# Nanobody variants against a HicB family antitoxin

The target is the type II toxin-antitoxin system HicB family antitoxin from Desulfofustis sp. PB-SRB1.

Target sequence: MERFINIHVEKLPEGVYLATSDDVPGLVAQGRTVTETMEIARDVARKLLEAQAERRTSPSLQIVGDAFDCALVVGG

Starting nanobody, numbered sequentially along the chain: QVQLQESGGGLVQPGGSLRLSCAASGSFLSNRLAGWYRQPPGKQREWVATINPFDIKTYADSVKGRFAISRDNAKNTVYLQMNDLKPEDTAVYYCNATQGRRRSWGQGTQVTVSS

Here is the predicted structure of the unmutated complex.
């Protein structure tokens, strides 16, 4: 079942991007672009959430409904 | 808090190799984003390579194909194998560990590539 998470992305002084999330404890991802960073963050989040489900420690996340609006980062 | 100590720097001729090590203490690297950065003489610190807890590795374009990052969780250590070294690789190399927004740094190890 697909769920939403919120990601915080910041540009580091060394010119790479760091993604973290309050919704997924332990999520940390870094990449050369925002797009690469978000791709890595999604993969890391999937793995962390799968591990949490196996331990029955799943966070309460909003389930993707039948209709929604979202922002998309494009370019690069 | 994690404490980091780099080693393995030195003077090497162009085309040579070095392996840098970063030993961690006080906490584990296995659940952190670990990486290498470098500061060339008179320049800003720049990113070199990163490895995450799931072994996803990323490299700066300038080192891709010549450098390899790896981790040994049993030794709580991250490595940077540097091959085909060039004068432009001359820098102080820093180990970094990141958990959430907290970034921890080592003291650095000097690498000098000179003929």
């Amino acid at each position: 079942m697909e769920r939403f998470i919120n990601i915080h992305v910041e540009k580091l002084p060394e010119g790479v991007y760091l993604a973290t999330s309050d919704d997924v404890p332990g999520l940390v991802a870094q990449g050369r672009t925002v797009t690469e960073t978000m791709e890595i963050a999604r993969d890391v989040a999937r793995k962390l959430l799968e591990a949490q489900a196996e331990r029955r420690t799943s966070p309460s996340l909003q389930i993707v409904g039948d209709a929604f609006d979202c922002a998309l980062v494009v370019g690069g | 808090q994690v404490q980091l100590q780099e080693s393995g720097g030195g003077l090497v001729q162009p085309g040579g190799s070095l392996r840098l090590s970063c030993a961690a203490s006080g906490s584990f690297l296995s659940n952190r984003l670990a990486g290498w950065y470098r500061q060339p003489p008179g320049k800003q610190r720049e990113w070199v390579a990163t490895i995450n807890p799931f072994d996803i590795k990323t490299y700066a374009d300038s080192v891709k194909g010549r450098f390899a990052i790896s981790r040994d969780n049993a030794k709580n250590t991250v490595y940077l194998q540097m091959n085909d070294l060039k004068p432009e690789d001359t820098a102080v190399y820093y180990c970094n560990a990141t958990q959430g927004r907290r970034r921890s740094w080592g003291q650095g190890t000097q690498v000098t590539v000179s003929s």

Every structure and binding effect on this page is a computational inference, not an observation.

## 1. F54Y + T58L + R101S

Following F54Y + T58L + R101S, the predicted complex with the target is far less stable, and the starting design stays the best design so far. In that design, Phe54 in CDR2 packs against Val44, Lys47 and Leu48 on a target helix. Thr58, also in CDR2, only grazes target Gln30 and Ile40, while Arg101 in CDR3 packs against target His8 and hydrogen-bonds to it. The variant has no reliable modelled placement, so its new contacts cannot be read. Ser101 is short and uncharged and probably cannot replace the arginine's contacts, but the three mutations are not separated here.

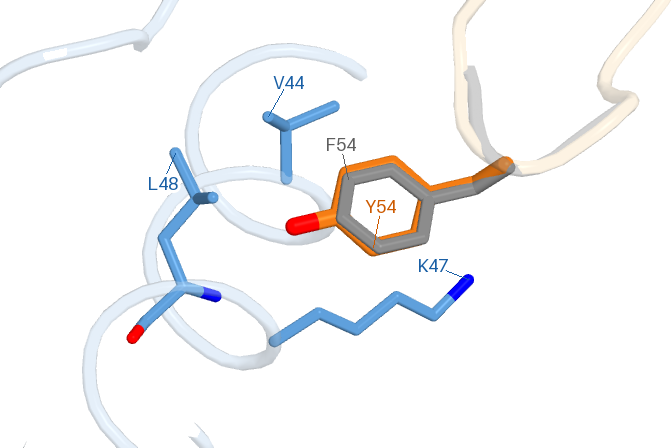
F54Y laid onto the earlier design's pose, with the old side chain in gray, the new one in orange and target residues Val44, Lys47 and Leu48 in blue. Dashes in these pictures mark polar contacts in a single prediction; the text goes by what most predictions agree on, which may be fewer bonds.

## 2. A34M

Incorporating A34M is predicted not to alter affinity to any real degree, and the mutation is not carried forward. Position 34 lies in CDR1. Neither the small alanine nor the longer methionine makes a steady contact with the target, which probably explains why the extra nonpolar bulk changes so little.

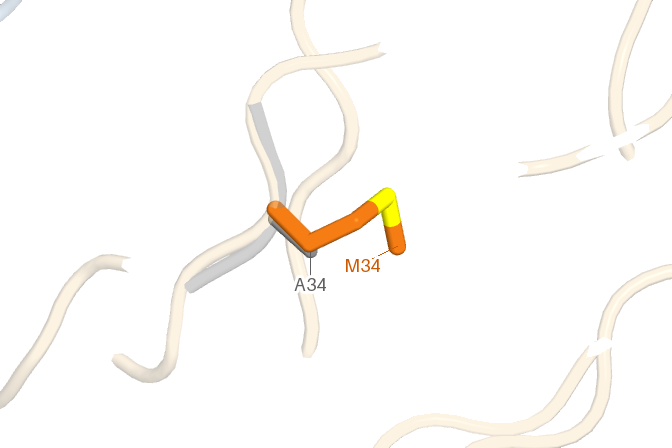
A34M, with no target residue close enough to be drawn.

## 3. R103Q

Our model suggests that R103Q severely hinders recognition of the target, so Arg103 is kept. In the best design so far, this CDR3 arginine packs on target Leu12 and forms a salt bridge with target Glu14. Glutamine is polar but carries no charge, so it cannot form that salt bridge. The variant ends up without a trustworthy pose. As the only mutation here, R103Q ties the large predicted loss to this position, and the missing positive charge is the likely reason.

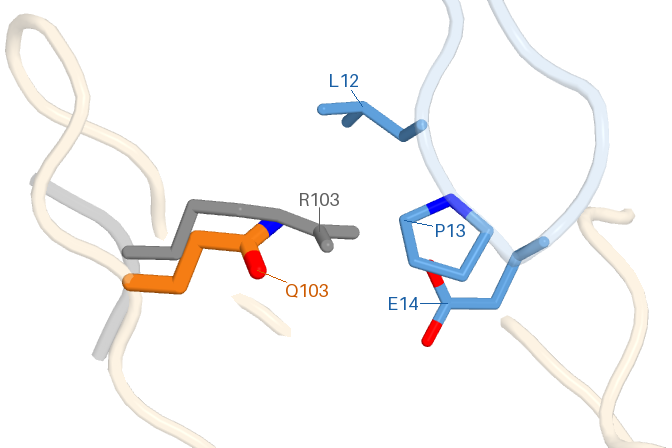
R103Q beside target residues Leu12, Pro13 and Glu14.

## 4. Y59N

Note on Y59N: predicted binding stays about where it was, and the mutation is not carried forward. Tyr59, near the end of CDR2, only brushes target Arg32, and the smaller, polar asparagine does much the same. The modelled hydrogen bond between the binder's Arg101 and target His8 disappears in this variant, yet the ranking hardly moves. Position 59 seems to sit at the margin of the interface, where swapping an aromatic ring for a small amide costs little.

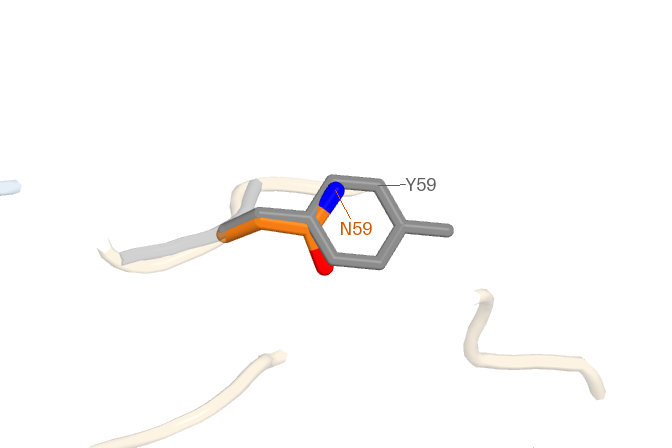
Y59N, with no target residue close enough to be drawn.

## 5. F54L

According to the prediction, F54L makes the binder worse at holding the target, so Phe54 stays. The phenylalanine packs on target Val44, Lys47 and Leu48. Leucine keeps the first two contacts but loses the one with Leu48. Both side chains are nonpolar, so the difference probably lies in size and shape: leucine is smaller and has no flat aromatic ring to cover this patch of the helix.

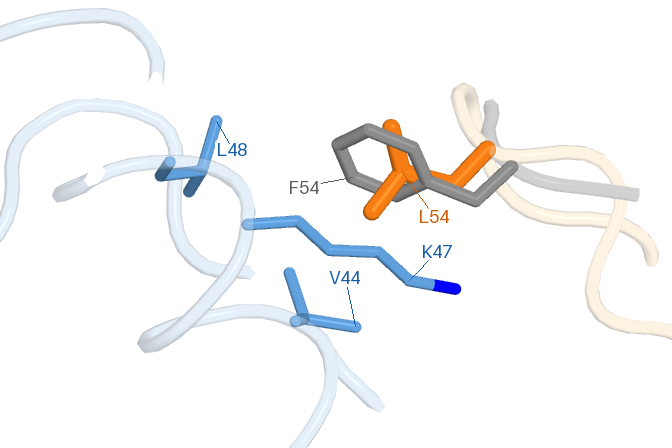
F54L beside target residues Val44, Lys47 and Leu48.

## 6. R32K + T58N + Q99E

Affinity after R32K + T58N + Q99E is predicted to stand above that of the running best, and all three mutations are carried forward. Position 32 in CDR1 and position 99 in CDR3 have no steady target contact before or after. In CDR2, Thr58 grazes target Gln30 and Ile40, whereas Asn58 grazes only Ile40. Elsewhere, the model loses the hydrogen bond from the binder's Thr50 to target Gln30 and the packing of Phe54 on target Val44. The contacts therefore do not explain the gain, and nothing shows which of the three mutations is responsible.

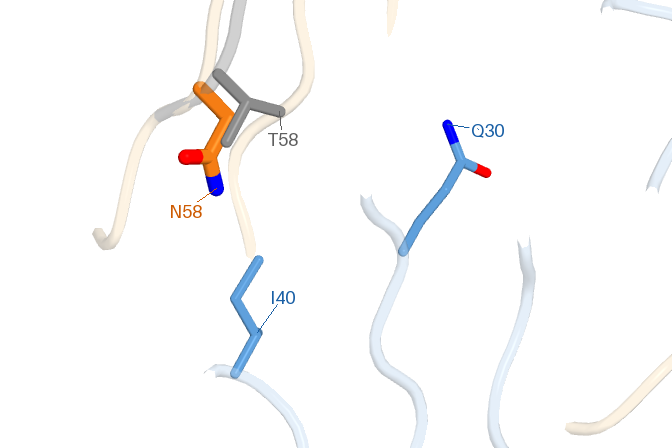
T58N beside target residues Gln30 and Ile40.

## 7. R101Y

Following R101Y, the predicted complex with the target is less stable, and Arg101 is retained. In the best design so far, this CDR3 arginine packs on target His8. Tyrosine appears to do more: it hydrogen-bonds to target His8 and Thr20 and packs on His8, Glu10, Leu18 and Thr20. The longer list of contacts does not bring a better ranking, and the contacts alone do not say why. It is a useful reminder that counting contacts is not the same as predicting affinity.

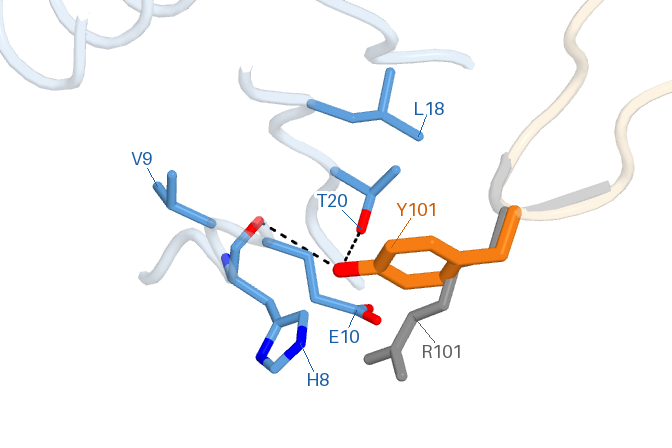
R101Y beside target residues His8, Val9, Glu10, Leu18 and Thr20.

## 8. N52I + R101T + R103F

Incorporating N52I + R101T + R103F is predicted to reduce affinity sharply, and none of the three is kept. In CDR2, Asn52 only brushes target Val44, while Ile52 packs on target Ala29 and Val44. In CDR3, Thr101 gives up the packing on target His8 and merely grazes Leu18. Phe103 still packs on target Leu12 but has no charge with which to hold Glu14. The binder's Thr50 and Pro53 also gain contacts, with target Gln30 and Val28 respectively. These additions do not rescue the variant. The lost salt bridge is a plausible contributor, though the three mutations cannot be told apart.

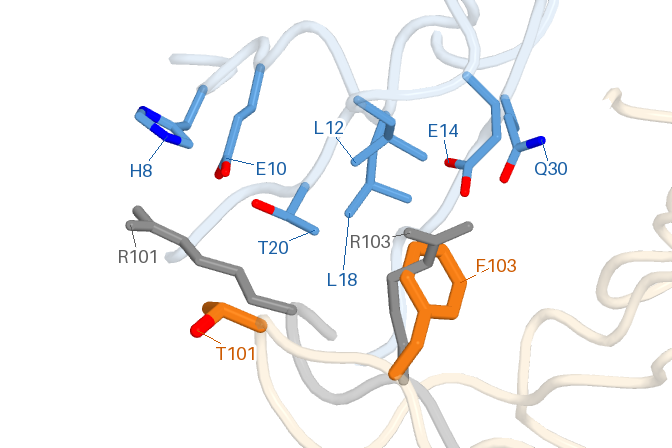
R103F and R101T beside target residues His8, Glu10, Leu12, Glu14, Leu18, Thr20 and Gln30.

## 9. F54Y + G100Y + R103P

Our model suggests that F54Y + G100Y + R103P strongly hinders recognition of the target, and the best design so far is unchanged. There, Phe54 packs on target Lys47 and Leu48, Gly100 in CDR3 grazes target Leu18, Thr20 and Val28, and Arg103 packs on target Leu12 while pairing with Glu14. The variant has no dependable pose to compare. Proline at 103 has neither the charge nor the reach of arginine, which probably hurts, but the shares of the two added tyrosines remain unknown.

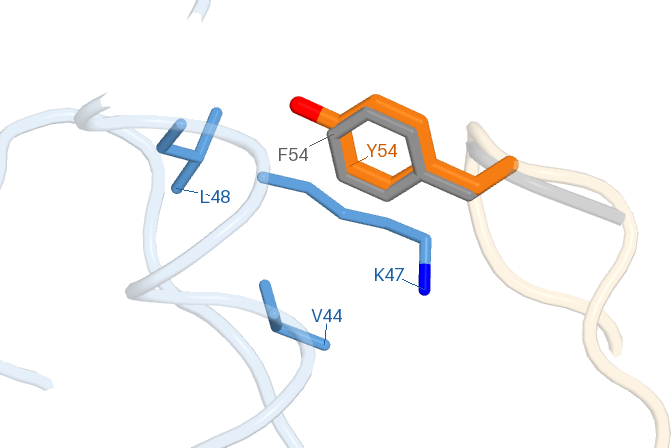
F54Y laid onto the earlier design's pose, beside target residues Val44, Lys47 and Leu48.

## 10. I56F

Note on I56F: predicted binding goes up, and Phe56 joins the best design so far. The original Ile56, in CDR2, only grazes target Asp43 and Lys47. Phenylalanine instead packs on target Ile40, which lies on a helix. A larger, aromatic, nonpolar side chain against a nonpolar isoleucine is a favorable match, and this is the likely source of the gain. I56F is the only mutation in the variant, so the predicted improvement belongs to it.

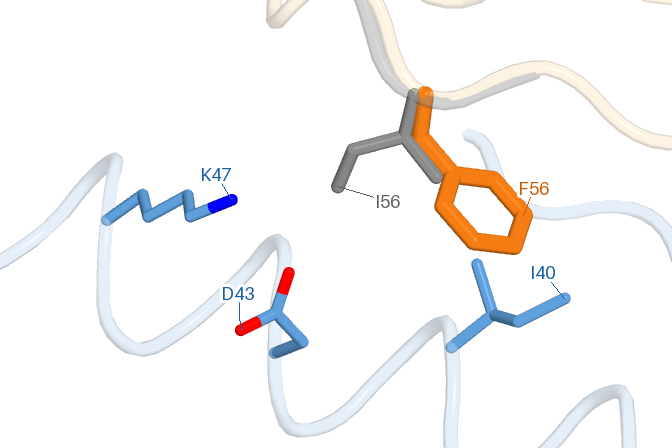
I56F beside target residues Ile40, Asp43 and Lys47.

## 11. N58T + T98W + G100Y

According to the prediction, N58T + T98W + G100Y makes the binder worse at holding the target, and all three mutations are dropped. Thr58, a return to the starting residue, loses the light touches that Asn58 makes around target Gln30 and Ile40. Trp98 packs on target Leu12, Leu18 and Val28, where Thr98 packs on Leu18 alone, and Tyr100 gains a hydrogen bond to target Asp22. Meanwhile, the binder's Arg103 no longer packs on target Leu12, and its Trp105 no longer packs on Glu14. The bulky CDR3 residues may be displacing useful neighbors, but the variant does not isolate any one of them.

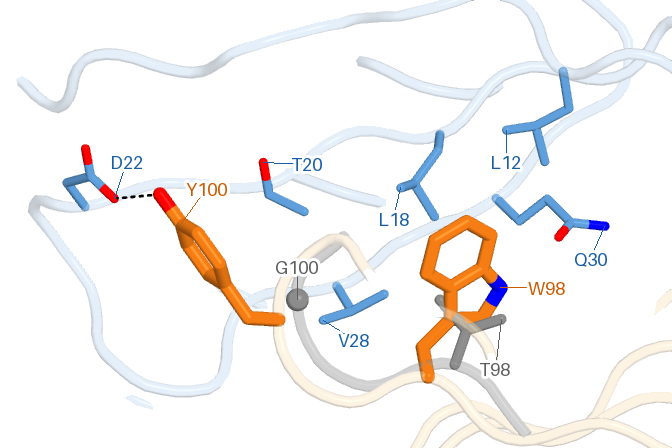
T98W and G100Y beside target residues Leu12, Leu18, Thr20, Asp22, Val28 and Gln30.

## 12. Y59F

Affinity after Y59F is predicted to stand about level with that of the running best, and Tyr59 is left in place. Phenylalanine differs from tyrosine only in lacking the hydroxyl group. Both side chains just brush target Arg32, so the hydroxyl probably contributes little to binding here.

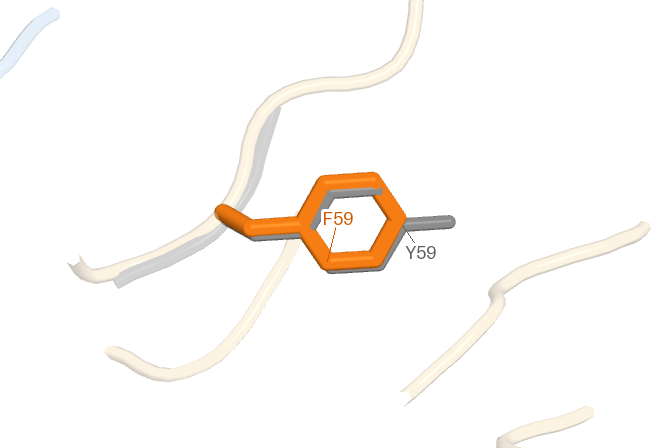
Y59F, with no target residue close enough to be drawn.

## 13. P53R

Following P53R, the predicted complex with the target is more stable, and Arg53 is carried forward. Pro53, in CDR2, has no steady target contact in the best design so far. Arginine packs on target Leu48, next to the patch already covered by the binder's Phe54. Its side chain is long, and its carbon portion can lie against a nonpolar residue, which likely accounts for the gain.

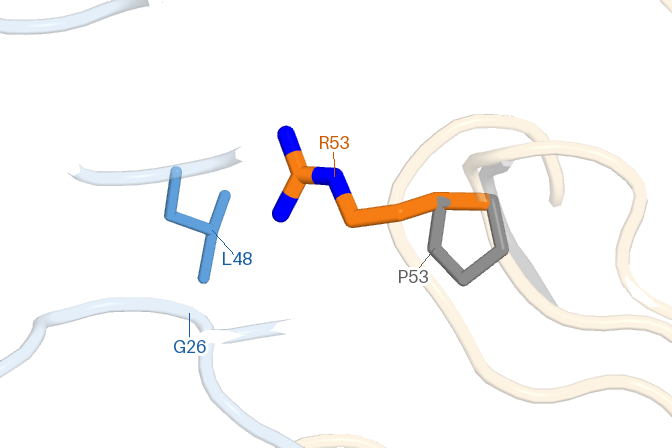
P53R beside target residues Gly26 and Leu48.

## 14. R53V

Incorporating R53V is predicted to reduce affinity by a large margin, so Arg53 stays. Valine is nonpolar but short, and it loses the packing on target Leu48. The whole modelled pose also shifts, and the binder's Trp105 comes away from target Glu14. Loss of the Leu48 contact cannot be the full explanation, because the earlier Pro53 lacked it too without such a heavy penalty. The shift in pose probably matters more.

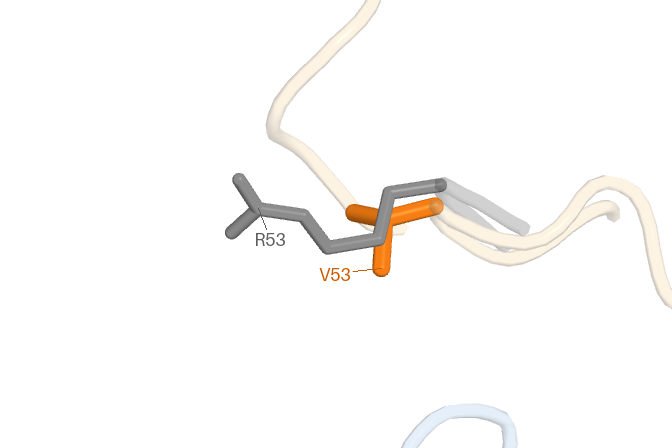
R53V, with the old binder laid onto the new pose and no target residue close enough to be drawn.

## 15. T98S

Our model suggests that T98S greatly hinders recognition of the target, and Thr98 remains. In the best design so far, this CDR3 threonine packs on target Leu18 and Val28. Serine keeps the hydroxyl but lacks the methyl group, the part best suited to nonpolar neighbors. No reliable pose emerges for the variant. The lost methyl is a reasonable suspect, although so small a change makes the size of the drop surprising.

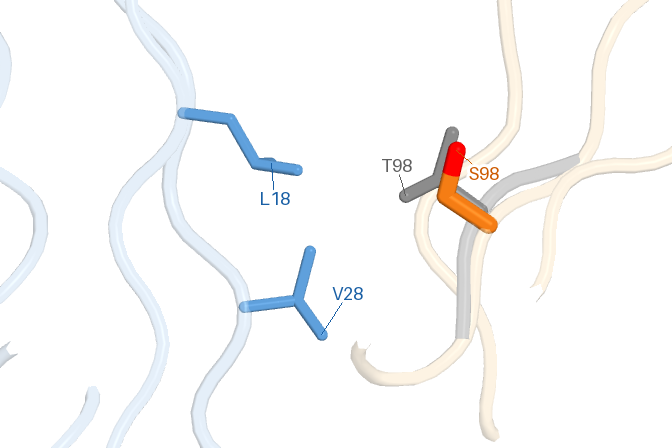
T98S laid onto the earlier design's pose, beside target residues Leu18 and Val28.

## 16. L33A + Y59A + R101K

Note on L33A + Y59A + R101K: predicted binding goes down steeply, and the best design so far stands. Its Leu33, in CDR1, packs on target Val28 and Gln30, its Tyr59 brushes target Arg32, and its Arg101 packs on target His8. The variant's placement is too uncertain to show what replaces these contacts. Alanine at 33 removes most of a nonpolar side chain, a likely cost. Lysine at 101 keeps the positive charge, but its own effect is hidden among the three.

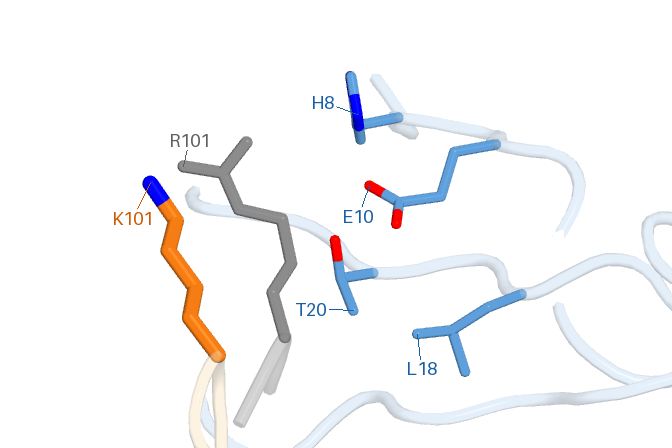
R101K laid onto the earlier design's pose, beside target residues His8, Glu10, Leu18 and Thr20.

## 17. L33R

According to the prediction, L33R makes the binder much worse at holding the target, so Leu33 is retained. The leucine packs on target Val28 and Gln30. Arginine brings length and a positive charge to a spot that is partly nonpolar, and the model finds no convincing pose. With only this mutation present, the large loss belongs to position 33, where a charged side chain is probably a poor fit.

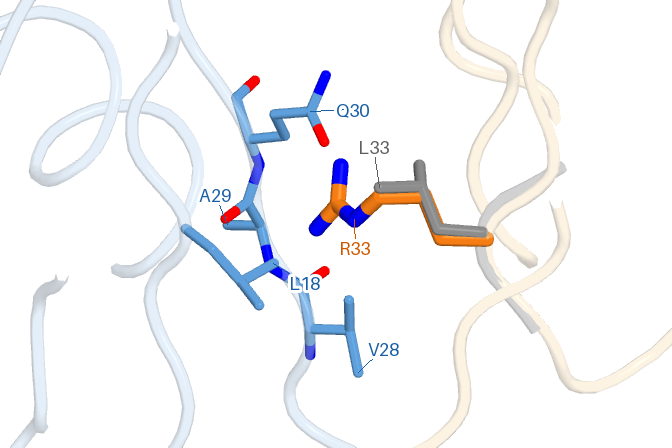
L33R laid onto the earlier design's pose, beside target residues Leu18, Val28, Ala29 and Gln30.

## 18. T98I

Affinity after T98I is predicted to stand below that of the running best, and Thr98 is kept. Isoleucine packs on target Leu18 and Val28, just as threonine does, so the contacts do not explain the decline. Isoleucine is bulkier and has no hydroxyl, and either difference could matter.

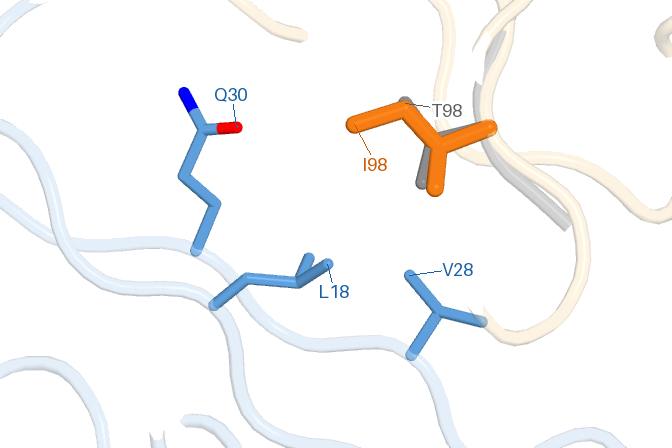
T98I beside target residues Leu18, Val28 and Gln30.

## 19. L33N + R53H + Y59D

Following L33N + R53H + Y59D, the predicted complex with the target is far less stable, and none of the mutations is adopted. The best design so far has Leu33 on target Val28 and Gln30, Arg53 on target Leu48, and Tyr59 brushing target Arg32. The variant yields no pose firm enough to read. Polar asparagine is probably a weak substitute for leucine beside Val28, but the mutations are not separated.

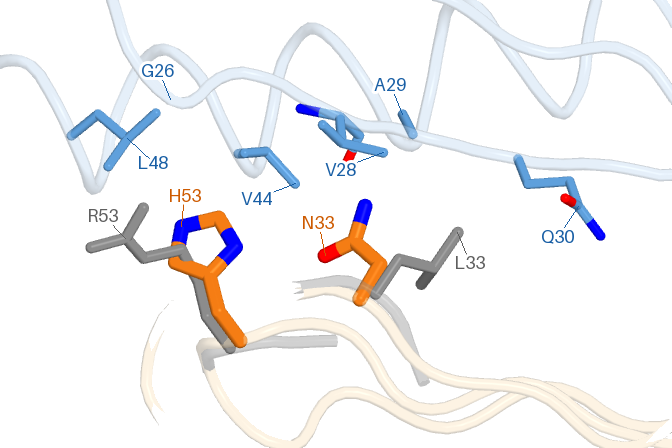
L33N and R53H laid onto the earlier design's pose, beside target residues Gly26, Val28, Ala29, Gln30, Val44 and Leu48.

## Final design

The overall best is the variant reached with P53R. It carries R32K + P53R + I56F + T58N + Q99E relative to the start, and its predicted binding is far better than the starting design's.

Final nanobody sequence: QVQLQESGGGLVQPGGSLRLSCAASGSFLSNKLAGWYRQPPGKQREWVATINRFDFKNYADSVKGRFAISRDNAKNTVYLQMNDLKPEDTAVYYCNATEGRRRSWGQGTQVTVSS

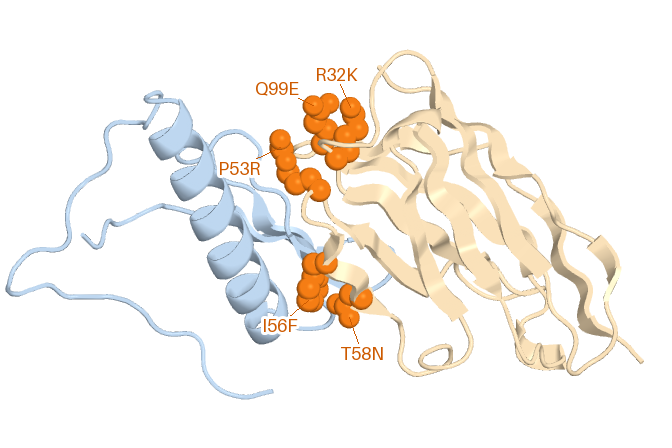
The whole final complex, with the target in pale blue, the binder in pale orange and the side chains that differ from the start as orange spheres.

## What this target wants from a binder

The predictions favor a nonpolar CDR2 surface against the target helix. Position 54 wants phenylalanine over Val44, Lys47 and Leu48. Leucine is predicted to be weaker, and tyrosine appears only in failed combinations, so its own effect is unknown. Position 56 also favors phenylalanine, packed on Ile40. Position 53 favors a long arginine against Leu48, while valine there is predicted to be very costly.

In CDR3, the predictions favor arginine at 103, where it pairs with Glu14 and packs on Leu12. Uncharged glutamine fails on its own, and phenylalanine and proline fail in combinations. Threonine suits position 98, beside Leu18 and Val28: serine and isoleucine both rank lower, and tryptophan does so in a combination. Arginine is also the best residue seen at 101, although tyrosine is its only replacement tested alone.

In CDR1, position 33 favors leucine against Val28 and Gln30. Arginine is predicted to be a bad choice, and alanine and asparagine appear only in failed combinations. Positions 34 and 59 look tolerant of the single mutations tried, so they offer little leverage. R32K + T58N + Q99E is best treated as a set, since its benefit has not been assigned to any one member.

The framework supports the same surface: in the final model, Arg45 pairs with Glu14, Asp61 pairs with Arg32 of the target, and Tyr37 and Trp105 pack on Glu14. The predictions therefore favor preserving the positive charges facing Glu14 and the nonpolar cover over the helix, and avoiding changes that add contacts at the expense of either.